# Reading a nanobody interface, mutation by mutation

The target was a bacterial DUF1318 domain-containing protein: MHYRAHVALALAVSVYAVPVNAQTQEEQALSLLRASSAQSAIITFCGKHYAIDGTTALRISQTARDVATKVLGQEQANAAFKDELARRYAEVKEVGEQQWCADQREALSEGEVRIFKD

The starting binder was a nanobody of 121 residues: EVQLVESGGGVVQPGGSLRLSCAASGFTFSEVAMSWVRQAPGKGPEWVSSIFWFPPISLYADSVKGRFTISRDNSKNTLYLQMNSLRPEDTALYYCARDYGSSYYDYFGYSSQGTLVTVSS

A model of the two together, with the target as the first chain:
């Protein structure tokens, strides 16, 4: 397919020269927005499956979104949050609430913050 | 009672370094986002840097990125700001604050007035 070859060639040189530890501040702010959307989805879907610290999850979600906005600006941060939240909702639909919530519980089990109380 | 006590300010020449400290008490330090804010003479507060507790991510204003490093030591309830390559425009009174997800920074319960950094030839 000739169209795919043109796209691949255009990206080959400059993007992939980034150092291994280099992560832009924009990428770090987007990581906060992914965390924010995950906490919002946990609040929405996981309370009937697990005991949830909803107050802490909401505080994480709101604070992460505010801090990311300082870097991204409000328009970009709002758009990125909506996109990430939509992806989380689609994940839940694809995998099912019970399994999705179990995956989140496992991913958070090693952290210092206990969102899942059990 | 919540207390945030800043220290480590002083007078330095351009290009110099300082390390600011913020000793915290009266709240669970390890579960709070922390920020540095500065106020230059005759100007309003300017956000400098924030450190998030979960995930552990640090962010910086464009004016200080690459020169300043925020860090925290939860075992000592202490927030730090390492300031390198200082410039005259970094001259300001520096405050630490708890970040609660709004533009509002919590200065309530301070026993100190911040720590003054002066960068001059």
């Amino acid at each position: 397919m000739h169209y795919r070859a043109h796209v691949a060639l255009a990206l080959a040189v400059s993007v992939y020269a980034v150092p291994v530890n280099a992560q832009t501040q924009e990428e770090q702010a987007l990581s906060l927005l992914r965390a924010s959307s995950a906490q919002s989805a946990i609040i929405t879907f996981c309370g009937k499956h697990y005991a949830i610290d909803g107050t802490t999850a909401l505080r994480i979600s709101q604070t992460a979104r505010d801090v990311a906005t300082k870097v991204l600006g409000q328009e970009q941060a709002n758009a990125a949050f909506k996109d990430e939240l939509a992806r989380r909702y689609a994940e839940v639909k694809e995998v099912g609430e019970q399994q999705w919530c179990a995956d989140q519980r496992e991913a958070l089990s090693e952290g210092e913050v206990r969102i899942f109380k059990d | 009672e919540v207390q945030l006590v800043e220290s480590g300010g002083g007078v330095v020449q351009p290009g110099g370094s300082l390390r600011l400290s913020c000793a915290a008490s009266g709240f669970t330090f390890s579960e709070v986002a922390m920020s540095w804010v500065r106020q230059a003479p005759g100007k309003g507060p300017e956000w400098v840097s924030s450190i998030f507790w979960f995930p552990p991510i640090s962010l910086y204003a464009d004016s200080v990125k690459g020169r300043f490093t925020i860090s925290r030591d939860n075992s000592k309830n202490t927030l730090y700001l390492q300031m390198n390559s200082l410039r005259p425009e970094d001259t300001a009174l520096y405050y630490c604050a708890r970040d609660y997800g709004s533009s509002y920074y919590d200065y309530f319960g301070y026993s100190s007035q911040g720590t003054l950094v002066t960068v001059s030839s």

Every structure and binding outcome here was computed, and none was measured in the lab. Residues are numbered sequentially along each chain, without an antibody numbering scheme.

The site was mostly helical. Target residues L32, A35, I60, A64, V67 and V71 offered a hydrophobic surface, accompanied by polar Q25, Q28 and T63 and charged R59, D66 and K70. The nanobody covered much of it with F52, W53, P55, I57 and L59, while its F54 reached target L108 and V113. Binder W47 lay against target K70, which also formed a salt bridge with binder D99.

Each design was made from the incumbent, the best design up to that point, and compared with it.

## 1. L59Q

The prediction for L59Q was greatly impaired binding to the target. In the incumbent, binder L59 rested against target Q25, V67 and V71. The variant could not be placed reliably, so its contacts were unknown. Glutamine is close to leucine in size but ends in an amide that needs hydrogen-bond partners, which valine side chains cannot supply. That mismatch probably contributed to the loss, and the starting design remained the incumbent.

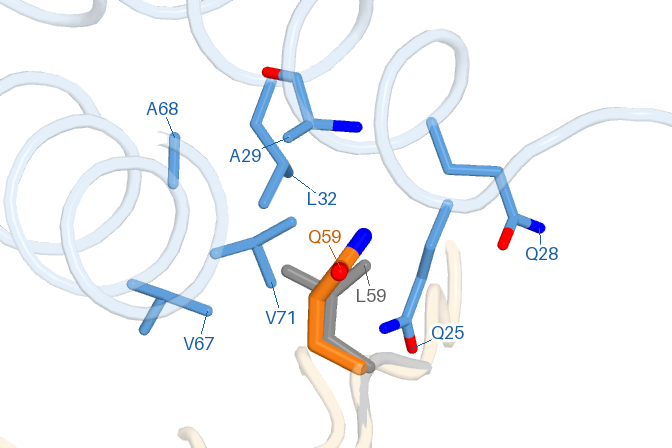
L59Q is laid onto the earlier design's pose, with the old side chain in gray, the new one in orange and target residues, including Q25, V67 and V71, in blue. In every panel, a dashed line is a polar contact in that particular model; a bond that most other predictions lack is treated as absent in the text.

## 2. I57T and G101P

What I57T and G101P produced together was essentially unaltered predicted binding. Binder I57 had touched target Q28, S31 and L32, whereas the smaller threonine kept only L32. Binder G101 had just grazed target Q62, T63 and D66, and proline made no consistent contact.

The pose also shifted. Binder E31 and W53 let go of target R59, while W53 reached target V113 and binder W47 met target V67. Gains and losses may have balanced, and neither mutation was carried forward.

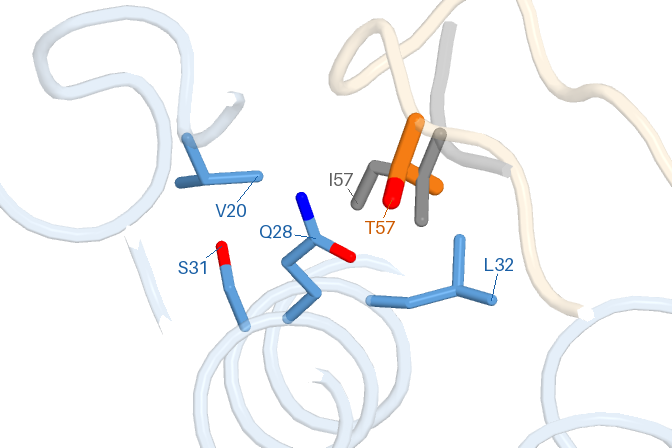
I57T is shown with target V20, Q28, S31 and L32.

## 3. L59M

With L59M, binding to the target dropped, according to the model. No dependable pose emerged to show whether methionine kept the leucine's contacts with target Q25, V67 and V71. It cost less than glutamine had, which suggested that hydrophobicity counted here, but that a flexible, unbranched chain fitted less well than leucine. L59 stayed.

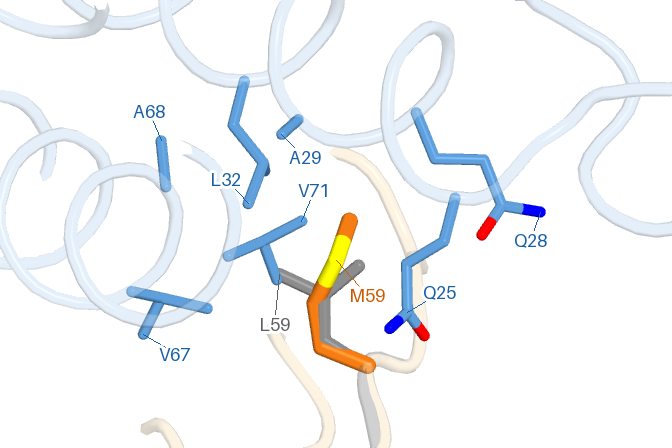
L59M is shown among target residues including Q25, V67 and V71.

## 4. Y105H

Following Y105H, predicted binding was about the same. Binder Y105 had only brushed target K70, and histidine found no lasting partner. A residue so peripheral probably had little to lose from a change of ring. The incumbent kept its tyrosine.

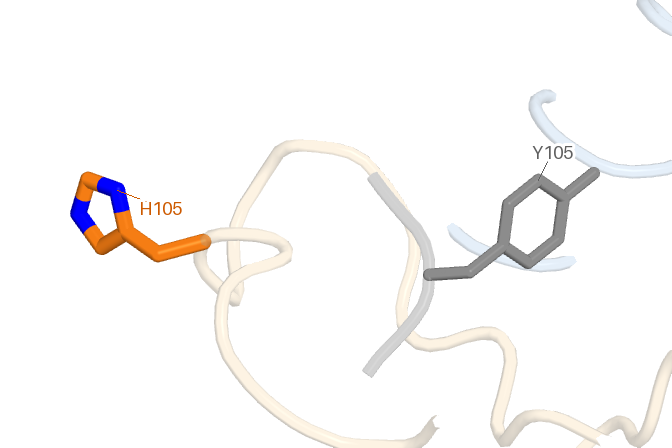
Y105H is shown with the old binder laid onto the new pose and no target residue near enough to draw.

## 5. F52V and W53N

In the variant with F52V and W53N, the binder's modelled hold on the target was weaker. Binder F52 had spanned target L32, T63, A64 and V67, and binder W53 had leaned on target R59 and I60. Replacing adjacent aromatic residues with a small aliphatic one and a polar one plausibly removed too much packing surface. The variant's pose was uncertain, however, and the loss could not be assigned to either mutation. The pair was dropped.

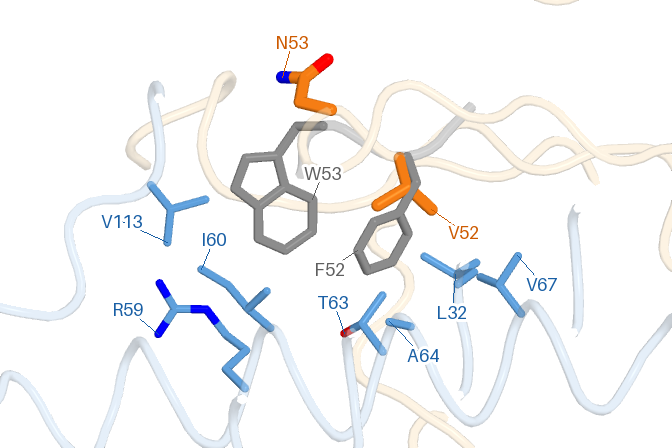
F52V and W53N are shown with target residues including L32, R59, I60, T63 and V67.

## 6. I57W

Set against the incumbent, the I57W variant was predicted to bind more weakly. The isoleucine had sat against target Q28, S31 and L32, along the side of a helix. Tryptophan is also hydrophobic, but its broad, rigid ring may have been too much for that spot. There was no trustworthy pose to confirm this, and I57 was retained.

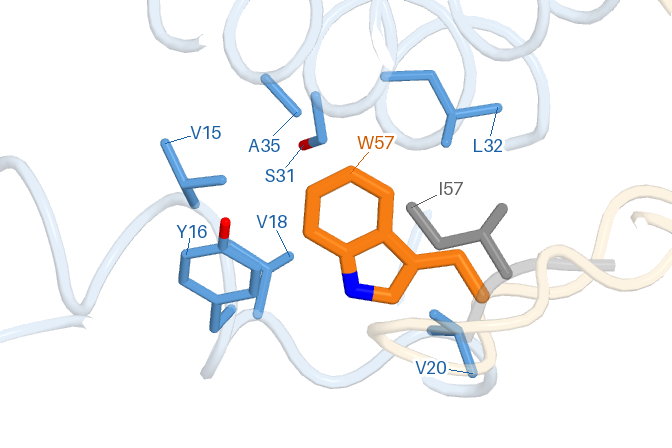
I57W is shown with target residues including Y16, V20, S31 and L32.

## 7. A33G and P55A

The model's output for A33G with P55A was severely impaired binding. Binder P55 had nestled against target L32 and A35, while binder A33 lay at the edge of contact with target T63. The variant had no well-defined placement. Both mutations removed carbon atoms and gave the backbone more freedom, so lost packing or looser loops could have been responsible. Their effects could not be separated, and neither was kept.

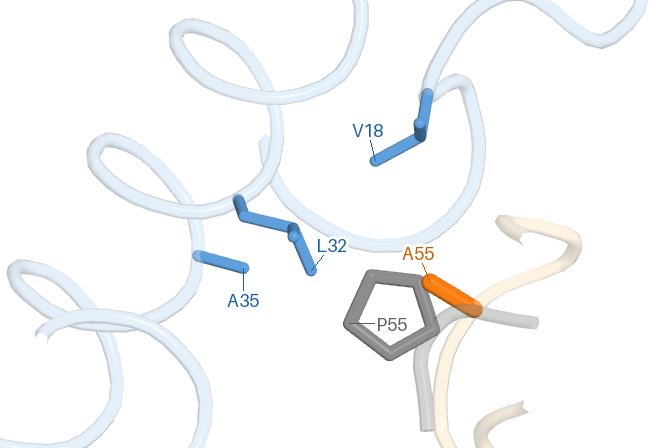
P55A is shown with target V18, L32 and A35.

## 8. G101S

What G101S produced was tighter predicted binding. Glycine, lacking a side chain, had only skimmed target Q62, T63 and D66. Serine formed a hydrogen bond with D66, and its small hydroxyl group seemed well suited to this polar stretch of helix.

The pose moved too, so that bond may not have been the whole explanation. Binder N74 gained a hydrogen bond to target E112, and binder W47 met target V67. On the other hand, binder W53 left target R59 and I60, binder E31 lost its backbone hydrogen bond to R59, and binder R98 came near that same positive residue. The G101S design became the incumbent.

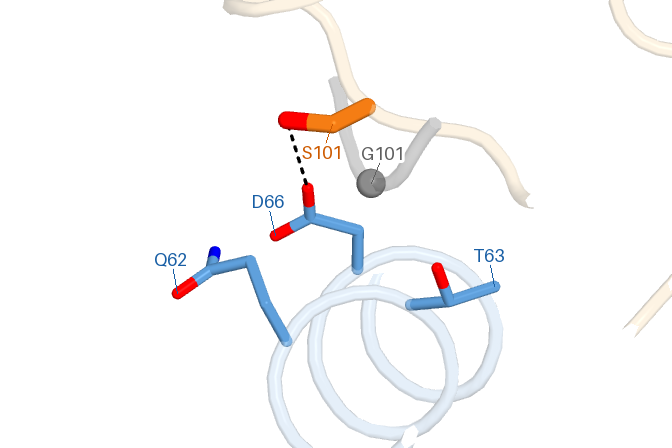
G101S is shown with target Q62, T63 and D66.

## 9. F52L

F52L was tried next, and binding fell, according to the model. The binder's phenylalanine still lay across target L32, T63, A64 and V67. Leucine preserved the hydrophobic character but may have filled this space less well with the neighbouring residues as they then stood. Its own contacts could not be determined, and the incumbent was unchanged.

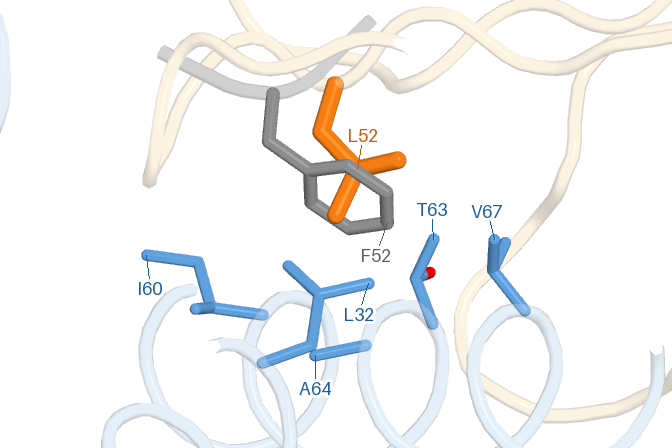
F52L is shown with target L32, I60, T63, A64 and V67.

## 10. D99Y

Following D99Y, computed binding was sharply reduced. In the incumbent's shifted pose, binder D99 touched target R59 and T63 and formed a salt bridge with R59. Tyrosine removed the negative charge and added a bulky ring, either of which could have disturbed that arrangement. The variant gave no reliable pose, and D99 stayed.

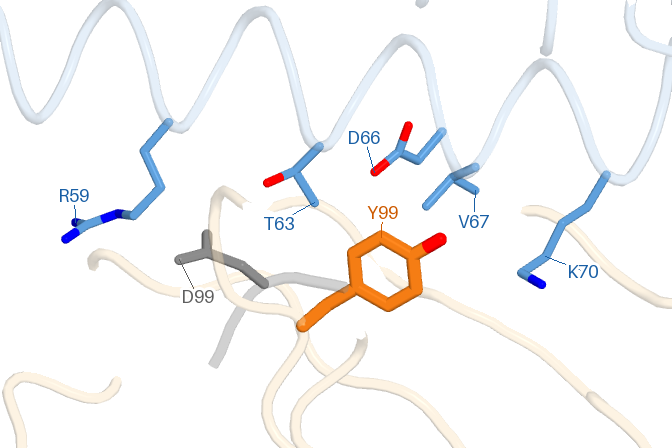
D99Y is shown with target R59, T63, D66, V67 and K70.

## 11. A33T and R98I

With A33T and R98I, the binder's predicted hold on the target was much weaker. Binder A33 had made only marginal contact with target T63, and binder R98 had been near the like charge of target R59. Removing that repulsion might have been expected to help, so the old contacts did not explain the result, and the new ones were unresolved. Either mutation may have altered how the nanobody supported its own loops. Both were discarded.

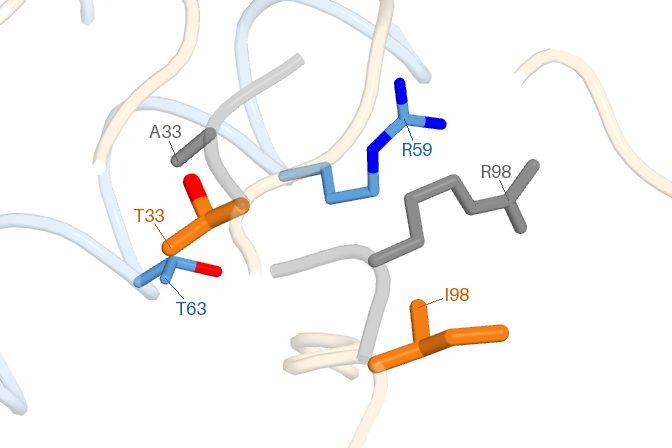
A33T and R98I are shown with target R59 and T63.

## 12. Y100H

Compared with the incumbent, the Y100H variant was expected to bind far more weakly. Binder Y100 had pressed against target V67 and K70 and made a backbone hydrogen bond to target T63. Histidine could in principle keep a backbone bond, but its smaller, more polar ring probably made a poorer cover for valine and the hydrocarbon stem of lysine. The variant's position was too uncertain to check, and Y100 was kept.

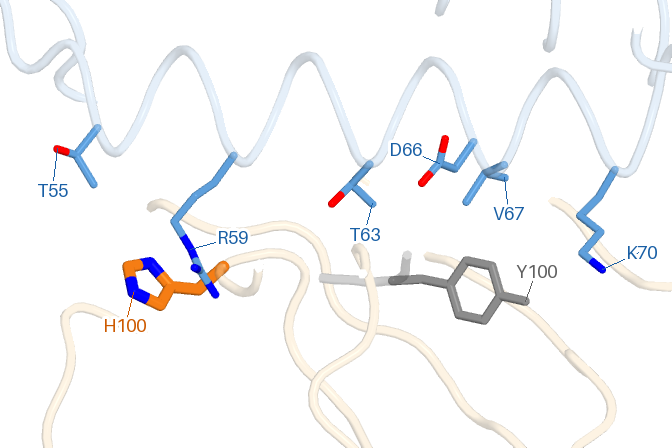
Y100H is laid onto the earlier design's pose, beside target residues including T63, V67 and K70.

## 13. P55L

The prediction for P55L was improved binding to the target. Proline had contacted target L32 and A35, and leucine contacted S31 and L32. Elsewhere, binder F54 traded target L108 for L32, binder W53 regained target I60, and binder W47 reached target V71. Binder N74 lost its hydrogen bond to target E112, and binder D99 stopped packing against target R59.

A longer side chain on a freer backbone may have let the loop settle onto the hydrophobic surface. Proline itself was evidently dispensable, something design 7 could not have shown. P55L joined G101S in the new incumbent.

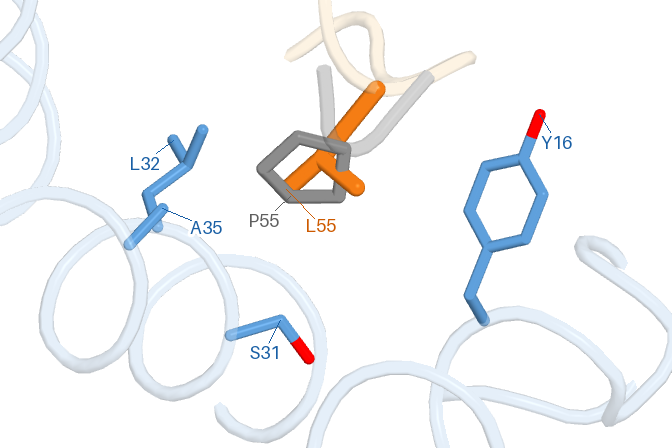
P55L is shown with target Y16, S31, L32 and A35.

## 14. I57L

What I57L produced was weaker modelled binding. Binder I57 had touched target Q28 and L32, but leucine kept only Q28, and binder D99 also lost its packing against target T63. Isoleucine and leucine contain the same atoms, so shape was the likely cause. Isoleucine branches next to the backbone, as does threonine, which had preserved the L32 contact in design 2. The mutation was not carried forward.

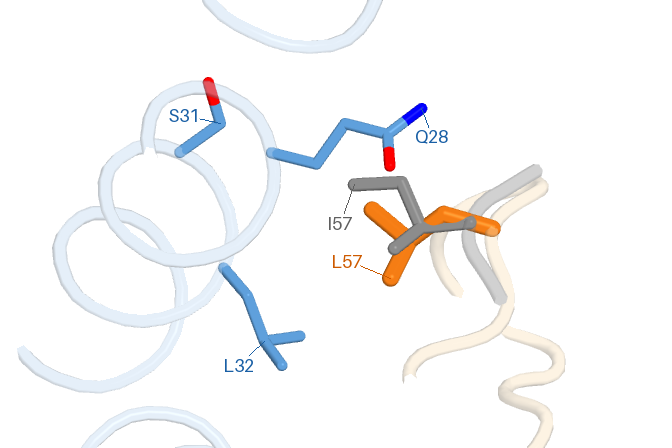
I57L is shown with target Q28, S31 and L32.

## 15. S50D

When S50D was tried, binding dropped in the model. Like the serine, aspartate touched target V67, and it added a salt bridge with target K70. Meanwhile, binder W47 lost target V67, binder W53 moved from target E112 and V113 to R59 and T63, and binder D99 came close to the like charge of target D66. Those changes, or the cost of stripping water from a carboxylate beside a valine, may have outweighed the salt bridge. S50 stayed.

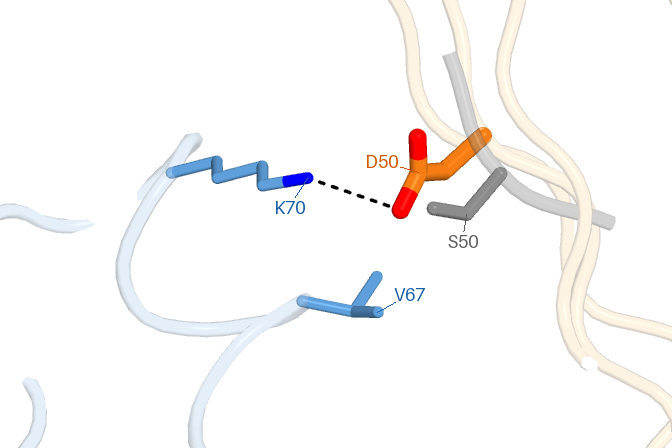
S50D is shown with target V67 and K70.

## 16. E31K and F52V

Following E31K and F52V, predicted binding was enhanced. Binder E31 had formed a salt bridge with target R114. With the charge reversed, K31 paired with target E112 instead and also hydrogen-bonded to its backbone.

Binder F52 had covered target L32, T63, A64 and V67, whereas valine made only light contact. Binder F54 took up packing against T63 and A64, perhaps using the vacated room, while binder W47 lost target V67 and V71 and binder L55 lost target S31. F52V had also appeared in design 5, with a different partner and background, but neither it nor E31K was tested alone, so the credit belonged to the pair. Both were kept.

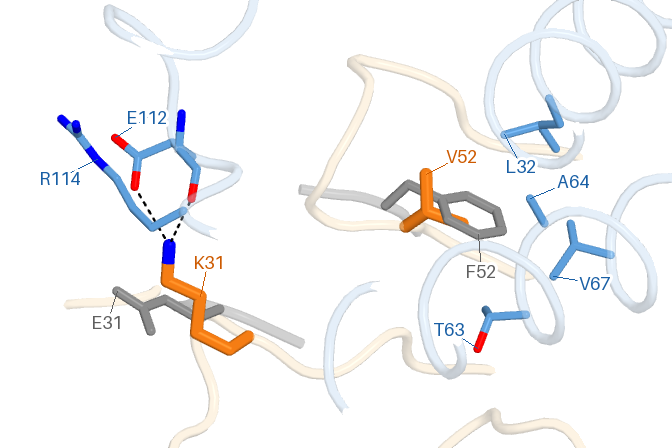
E31K and F52V are shown with target L32, T63, A64, V67, E112 and R114.

## The final design

Design 16 was the best overall. It carried E31K, F52V, P55L and G101S, ranked far above the start in predicted binding, and had a confidently modelled interface.

Its sequence was: EVQLVESGGGVVQPGGSLRLSCAASGFTFSKVAMSWVRQAPGKGPEWVSSIVWFLPISLYADSVKGRFTISRDNSKNTLYLQMNSLRPEDTALYYCARDYSSSYYDYFGYSSQGTLVTVSS

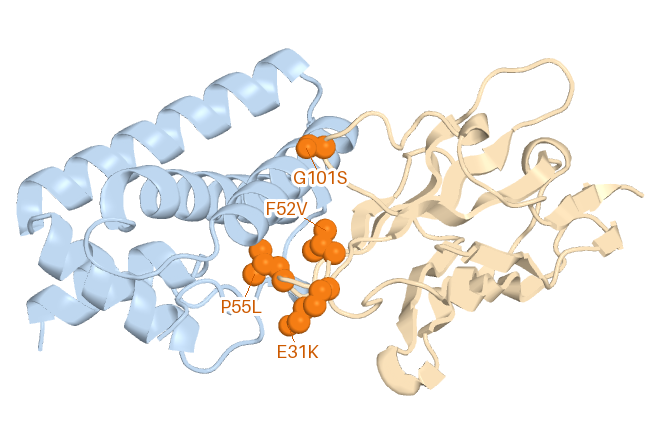
The whole final complex is shown with the target in pale blue, the binder in pale orange and the side chains that differ from the start as orange spheres.

## What this target wanted from a binder

The predictions favored closely fitted hydrophobic side chains across the target's helices. In the final design, binder W53 covered target T56, I60 and V113, and binder F54 covered target L32, I60, T63 and A64. Binder L55 and I57 also converged on target L32, and binder L59 met target Q25, V67 and V71. Shape appeared to matter: leucine was preferred at binder positions 55 and 59, but isoleucine at 57. Valine was acceptable at 52 alongside K31, W53 and L55.

Around that core, the predictions favored polar partners: a serine at binder position 101, finally hydrogen-bonded to target Q62, and, together with V52, a lysine at 31 facing target E112. They also favored keeping binder S50, D99 and Y100 over the replacements tried.

The binder changes to avoid, by these predictions, were glutamine or methionine at 59, tryptophan or leucine at 57, a lone leucine substitution at 52, and aspartate at 50, despite its salt bridge. Shrinking 52 and 53 together was also disfavored, as were both pairs of mutations that altered A33.